# Tuning a minibinder against rat beta-crystallin B2

The target is rat beta-crystallin B2, a structural protein of the eye lens: ASDHQTQAGKPQPLNPKIIIFEQENFQGHSHELSGPCPNLKETGMEKAGSVLVQAGPWVGYEQANCKGEQFVFEKGEYPRWDSWTSSRRTDSLSSLRPIKVDSQEHKIILYENPNFTGKKMEIVDDDVPSFHAHGYQEKVSSVRVQSGTWVGYQYPGYRGLQYLLEKGDYKDNSDFGAPHPQVQSVRRIRDMQWHQRGAFHPSS

The starting design is a helical minibinder of 77 residues: MDFERLSRRERRRLRRILERGFQAGYEIAKSAGADPESLELLQDYIDEFLADRDDDLRFAVDLLISFLRAVARALRQ

This is the structural model for those sequences.
Amino acid sequence: ASDHQTQAGKPQPLNPKIIIFEQENFQGHSHELSGPCPNLKETGMEKAGSVLVQAGPWVGYEQANCKGEQFVFEKGEYPRWDSWTSSRRTDSLSSLRPIKVDSQEHKIILYENPNFTGKKMEIVDDDVPSFHAHGYQEKVSSVRVQSGTWVGYQYPGYRGLQYLLEKGDYKDNSDFGAPHPQVQSVRRIRDMQWHQRGAFHPSS
Amino acid sequence: MDFERLSRRERRRLRRILERGFQAGYEIAKSAGADPESLELLQDYIDEFLADRDDDLRFAVDLLISFLRAVARALRQ
């Protein structure tokens, strides 16, 4: 089932909604999106200074056409470019699309070598903030997302480059957009309730 | 290891030790002739450590462990 109605009566809009501001702290010219945008520059926007996600999640990209470094935007406020990245590689945001969220059981398998070979780590309905502490000390070169939607991270603690992992198969690190076979933490995409004043802890 | 029981002085001392570990690993790789892409990757680890979340020694230790494995891989080229 794609959508269930809330107890509040009329269907709640489930459409994704994101607002991009040209200046920090939600200032300056803004552009509202409710679907994929392959090139933000064609909308007349020169730079993304802050981002407000009213309904998500979304993935943004450094380059047009969903290329380059990935930035995961979950419901909430991103008042500066460094609130959506810790990599320090780029402050450019050039394309955006909604993330395909699979809300069933979350199951992912991470593999040492390309083409789903070598040592593996299977994760079911859990987040792993440190692969080393979890007993996995190998590189990650391929990934099979059997269910759910996940975000992989370059470093432990959900830090560094971000790699969106939607349901499907990623036969090598280029398939999930990683310049190296280096993933050291992974978490599930969160369906977090948005609060207008800032970051919020998941209620679950 | 229970990092929450360390005093502030002990935590700062441990962090300096970790920093020296990162620097030593980088210099070993550089001296052994690791390629520029590997050195860039190792520098990225150091930058992440230095940019950091001062209070999270578990993260810092975990990051150093991962860094040292990356050094070992760079030396096997």

The binder meets the target through its second and third helices and the loop between them. Helix 2 lies against target His180, Tyr155 and Gln182, the loop offers acidic side chains to target Arg159, and helix 3 runs past target Pro156, Ser130, His132 and Gln137.

All structures and binding effects here are computed predictions, not experimental findings. Each mutant is built from and compared with the best design so far, called the incumbent.

## 1. Mutant R53D

R53D is predicted to leave binding about the same. Binder Arg53 sits in the loop without a stable partner, and aspartate only grazes target Arg197. That arginine also gains contacts with binder Glu48, Ala51 and Asp52, but these bring no clear benefit. The starting design remains the incumbent.

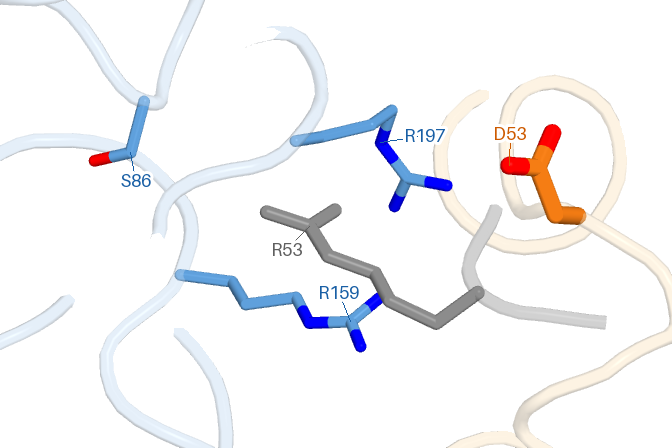
R53D, with the old side chain in gray, the new one in orange, and target Ser86, Arg159 and Arg197 in blue. Here and below, any dashes link polar atoms that lie close in one sampled model; the discussion ignores those that don't recur across predictions.

## 2. Mutant E40Q/Y45T/D56E/D62Q

E40Q/Y45T/D56E/D62Q is expected to reduce affinity sharply. In the incumbent, binder Tyr45 rests against target Tyr155 and Gln182 and hydrogen-bonds to Gln182 and Gln184. Binder Asp56 forms a salt bridge with target Arg159, binder Asp62 engages target Ser130 and Pro156, and binder Glu40 has no regular partner.

The mutant cannot be placed reliably on the target. Threonine lacks tyrosine's reach and aromatic face, making Y45T a plausible cause, but the other edits could share the blame. None is kept.

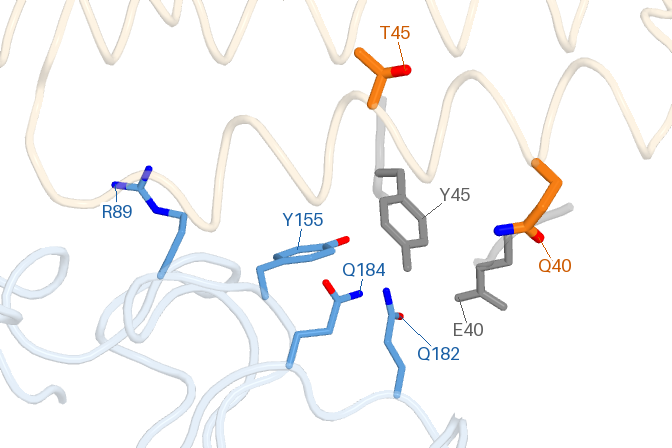
Y45T and E40Q, shown with target Arg89, Tyr155, Gln182 and Gln184.

## 3. Mutant L41I

L41I is predicted to improve binding. At this helix 2 position, both leucine and isoleucine lie against target His180, but in the mutant, binder Glu37 also hydrogen-bonds to that histidine. Isoleucine branches closer to the backbone, and its shape may seat the ring better for the glutamate one turn away. This mutant becomes the incumbent.

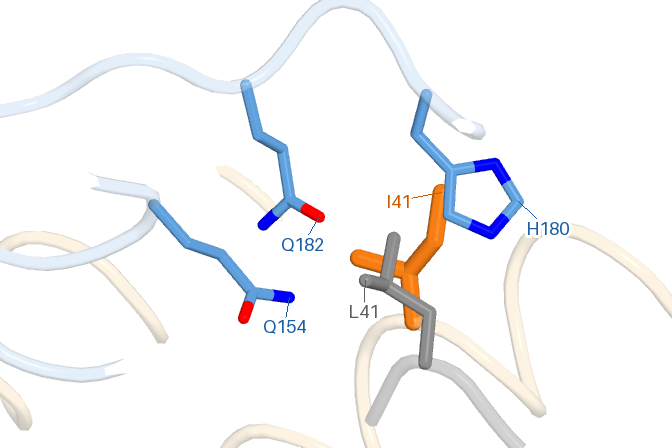
L41I, shown with target Gln154, His180 and Gln182.

## 4. Mutant G21Q/A51S/D54F/I65K

G21Q/A51S/D54F/I65K is expected to be a slightly stronger binder. In the loop, binder Phe54 leans on target Arg159, whereas Asp54 had no lasting contact. Binder Lys65 touches target His132 as isoleucine did, and positions 21 and 51 stay unengaged. Binder Arg53 also gains a hydrogen bond to the backbone of target Asp82.

Aromatic rings can pair favorably with arginine, but this small gain cannot be assigned to one edit. All four are carried forward.

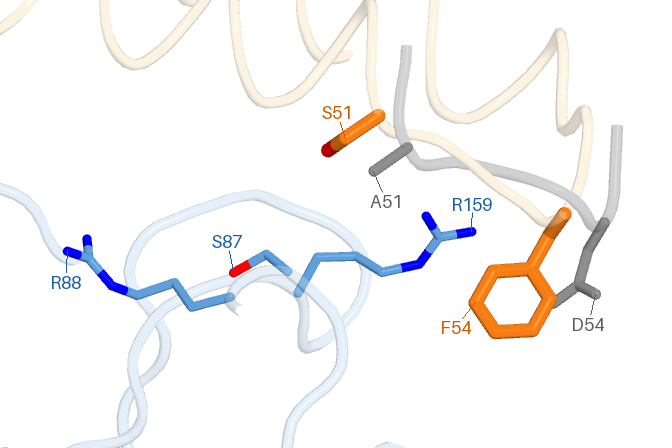
D54F and A51S, shown with target Ser87, Arg88 and Arg159.

## 5. Mutant I41H

I41H is predicted to be very harmful. Binder Ile41 supplies a nonpolar surface for target His180, and with histidine in its place no dependable binding arrangement emerges. Since leucine and isoleucine both fit, the position probably favors an aliphatic side chain over a polar ring. Ile41 stays.

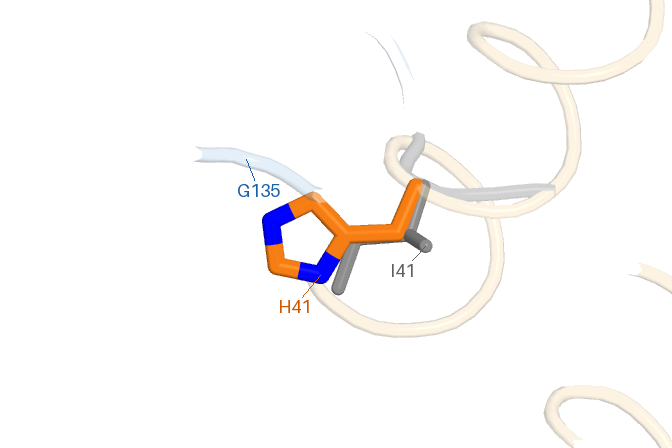
I41H, with the old binder overlaid on the new pose and target Gly135 drawn.

## 6. Mutant R69S

R69S is expected to enhance affinity. In the incumbent, Arg69 of helix 3 hydrogen-bonds to target Gln137 and forms a salt bridge with target Glu138. Serine only brushes target His132 and Gln137, while binder Arg76 takes up a salt bridge with Glu138.

Elsewhere, binder Tyr45 and Ser66 settle against target Gln182 and Gln184, respectively. Tyr45 loses its hydrogen bond to Gln184, and the loop contacts gained in mutant 4 fade. Removing a long side chain may let the helices sit better, even at the cost of attractive contacts. R69S joins the incumbent.

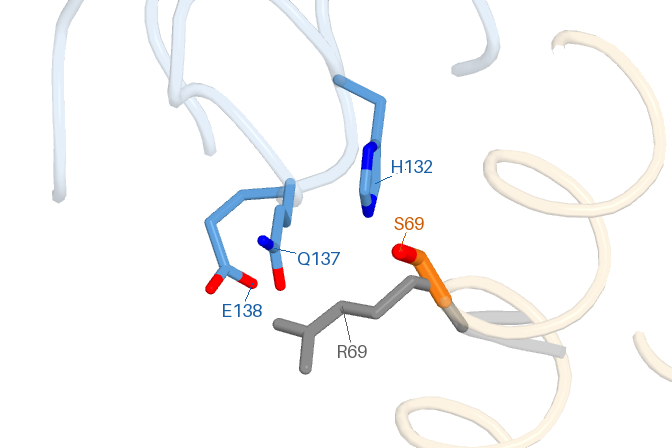
R69S, shown with target His132, Gln137 and Glu138.

## 7. Mutant E37V/I41D/S66N/R73S

E37V/I41D/S66N/R73S is predicted to impair binding severely. Every edit alters an interface residue: binder Glu37 and Ile41 hold target His180, binder Ser66 hydrogen-bonds to target Gln184, and binder Arg73 reaches target Glu138 and the backbone of Gln137.

The mutant's placement is too uncertain to read new contacts. A charged residue at position 41 is suspect given mutant 5, although its effect is not isolated here. The incumbent stands.

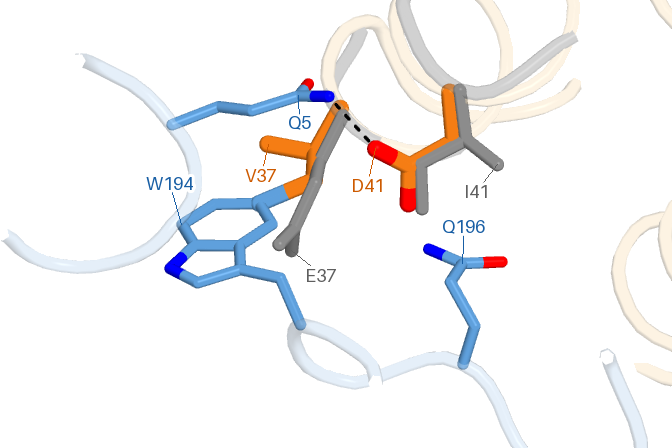
E37V and I41D, with the old binder overlaid on the new pose and target Gln5, Trp194 and Gln196 drawn.

## 8. Mutant E40T

E40T is predicted to be harmless, with no clear gain. Glutamate and threonine alike only skim target His180 from helix 2. Farther away, target Arg159 trades its salt bridge with binder Asp56 for one with Glu48, binder Ser69 hydrogen-bonds to target His132, and binder Phe59 leaves target Pro156. These shifts may offset one another, and Glu40 is retained.

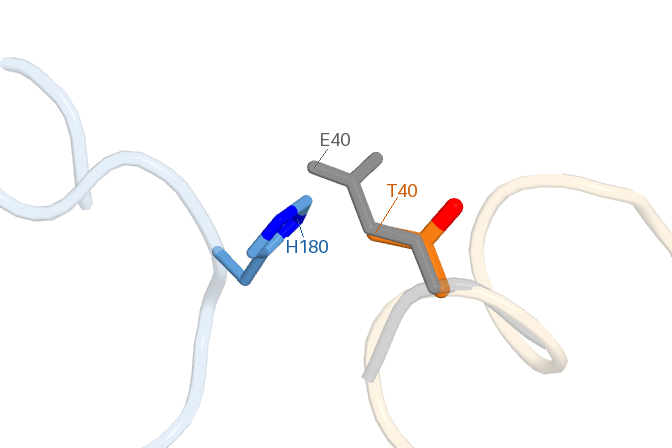
E40T, shown with target His180.

## 9. Mutant R58E/D62E/S69G

R58E/D62E/S69G is predicted to boost binding. All three edits lie in helix 3. The incumbent's Asp62 rests against target Pro156, whereas Glu62, longer by one methylene, hydrogen-bonds to target Ser130 and His132. Binder position 58 has no stable contact before or after, and Gly69 gives up serine's faint ones. Binder Glu40 also closes on target His180.

The added reach at position 62 is an appealing explanation, though the companion edits may contribute. All three enter the incumbent.

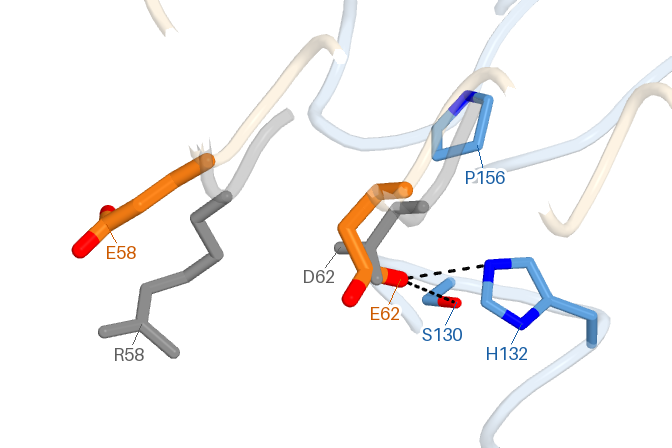
D62E and R58E, shown with target Ser130, His132 and Pro156.

## 10. Mutant Y26F/S51A/F54D/E58R

With Y26F/S51A/F54D/E58R, expected affinity is essentially unchanged. Binder Ala51 still touches target Arg88 but lacks the backbone hydrogen bond seen with Ser51, and binder Asp47 picks one up instead. Binder Asp54 loses phenylalanine's glancing contact with target Arg159, while positions 26 and 58 remain off the interface.

Three of these edits undo earlier ones, suggesting that those now matter little, unless opposing effects cancel. The incumbent is kept.

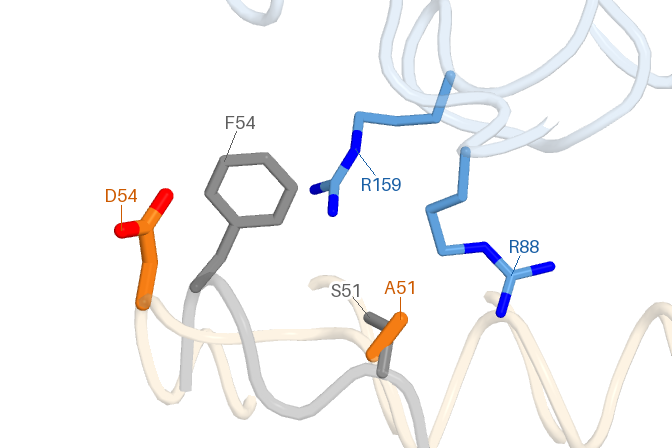
S51A and F54D, shown with target Arg88 and Arg159.

## 11. Mutant E48V

E48V is predicted to diminish binding. Valine still meets target Tyr155, as glutamate did, but other parts of helix 2 let go: binder Asp44 loses its backbone hydrogen bond with Tyr155, and binder Glu40 leaves target His180. Binder Arg53 also approaches the similarly charged target Arg197.

New contacts from binder Phe54 to target Gly198 and Ala199 do not appear to compensate. Valine is short and a poorer helix former, so it may disturb how helix 2 lies. Glu48 stays.

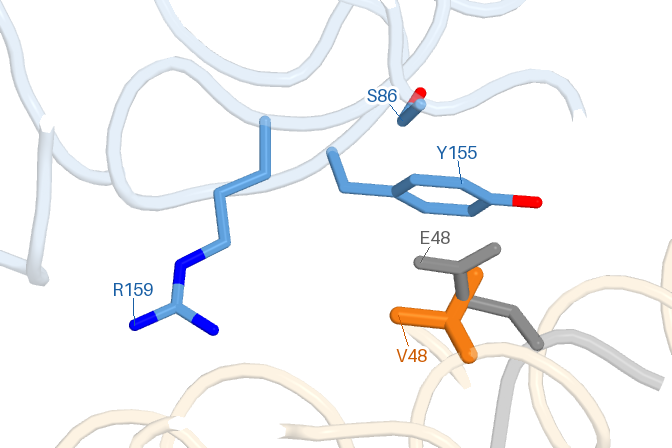
E48V, shown with target Ser86, Tyr155 and Arg159.

## 12. Mutant K65I

K65I is predicted to be neutral. Both side chains lie against target His132, suggesting that hydrocarbon surface matters more than charge at this helix 3 position. Contacts shift elsewhere, including a new backbone hydrogen bond between binder Tyr45 and target Tyr155, with no net effect. The incumbent keeps Lys65.

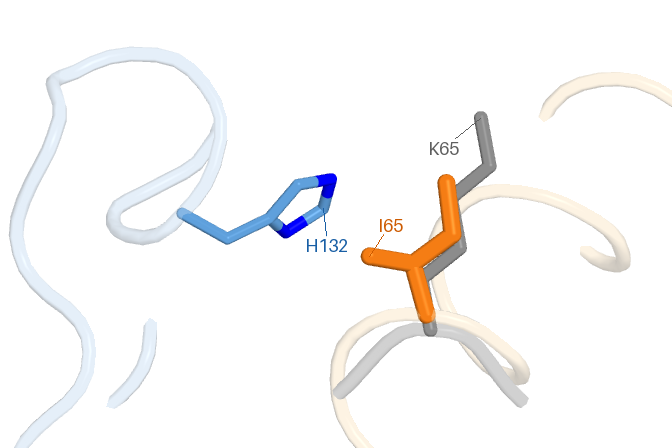
K65I, shown with target His132.

## 13. Mutant S51E

For S51E, little change in affinity is expected. Binder Ser51, at the end of helix 2, touches target Arg88 and shares a backbone hydrogen bond with it. Glutamate only grazes target Ser87 and Arg88, so placing an acid near an arginine does not guarantee a salt bridge. The edit is not adopted.

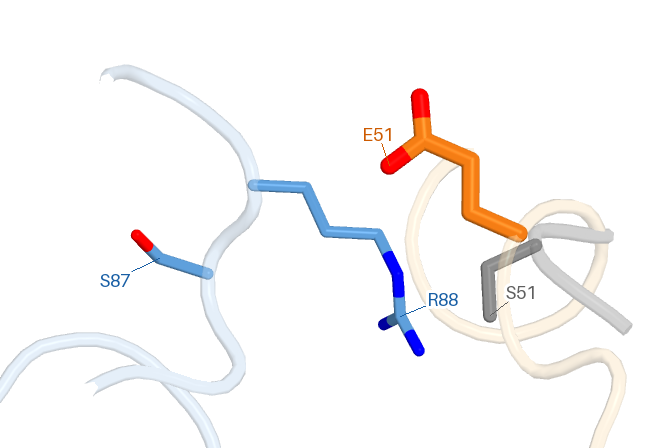
S51E, shown with target Ser87 and Arg88.

## 14. Mutant Q23K/I41L/E62D

Q23K/I41L/E62D is expected to be a weaker binder. Position 23 in helix 1 remains unengaged, and binder Leu41 touches target His180 and Gln182. Binder Asp62 keeps the hydrogen bond to target Ser130 and meets Pro156, but loses the bond to His132. Gains elsewhere include a salt bridge from binder Asp44 to target Arg89.

The result agrees with mutants 3 and 9, although it cannot divide the loss between positions 41 and 62. None of the edits is kept.

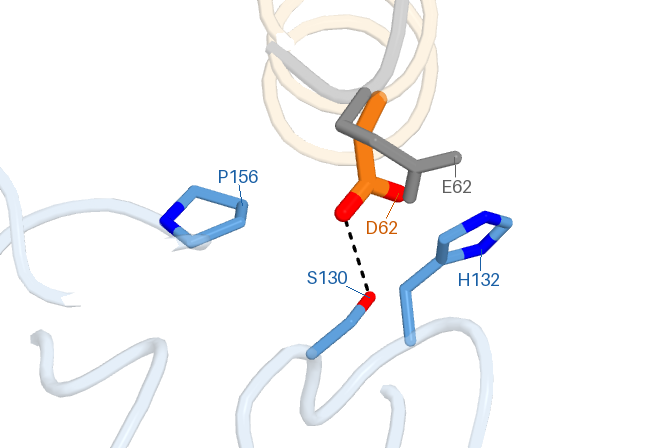
E62D, shown with target Ser130, His132 and Pro156.

## The resulting design

The best design overall is mutant 9: MDFERLSRRERRRLRRILERQFQAGYEIAKSAGADPESLEILQDYIDEFLSDRFDDLEFAVELLKSFLGAVARALRQ

It carries G21Q/L41I/A51S/D54F/R58E/D62E/I65K/R69G relative to the start. It is predicted to be a much stronger binder, and its interface is modelled with confidence.

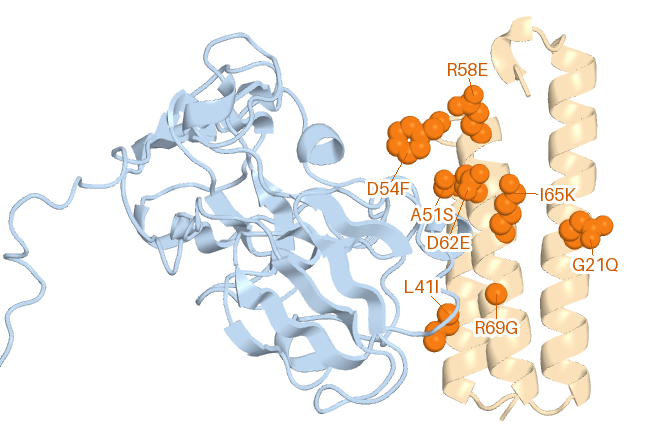
The final complex, with the target in pale blue, the binder in pale orange, and side chains that differ from the start as orange spheres.

## What this target wants from a binder

On helix 2, the predictions favor an aliphatic residue at position 41, preferably isoleucine, against target His180, with binder Glu37 as a hydrogen-bonding partner. Around target Tyr155, they favor keeping binder Glu48 and probably the aromatic Tyr45, supported by Asp44 and Leu63. In the loop, the acidic Asp56 pairs with target Arg159.

On helix 3, the favored design has glutamate at 62 to reach target Ser130 and His132, serine at 66 for target Gln184, and a small residue at 69. Binder Arg73 and Arg76 engage the target's Gln137 and Glu138 patch. Position 65 accepts lysine or isoleucine, and positions 40, 51 and 53 tolerate the single edits tried.

The predictions argue against histidine at binder position 41, valine at 48 and arginine at 69. With less certainty, because these edits came in groups, they also discourage a charge at 41, a small residue at 45 and the shorter acid at 62.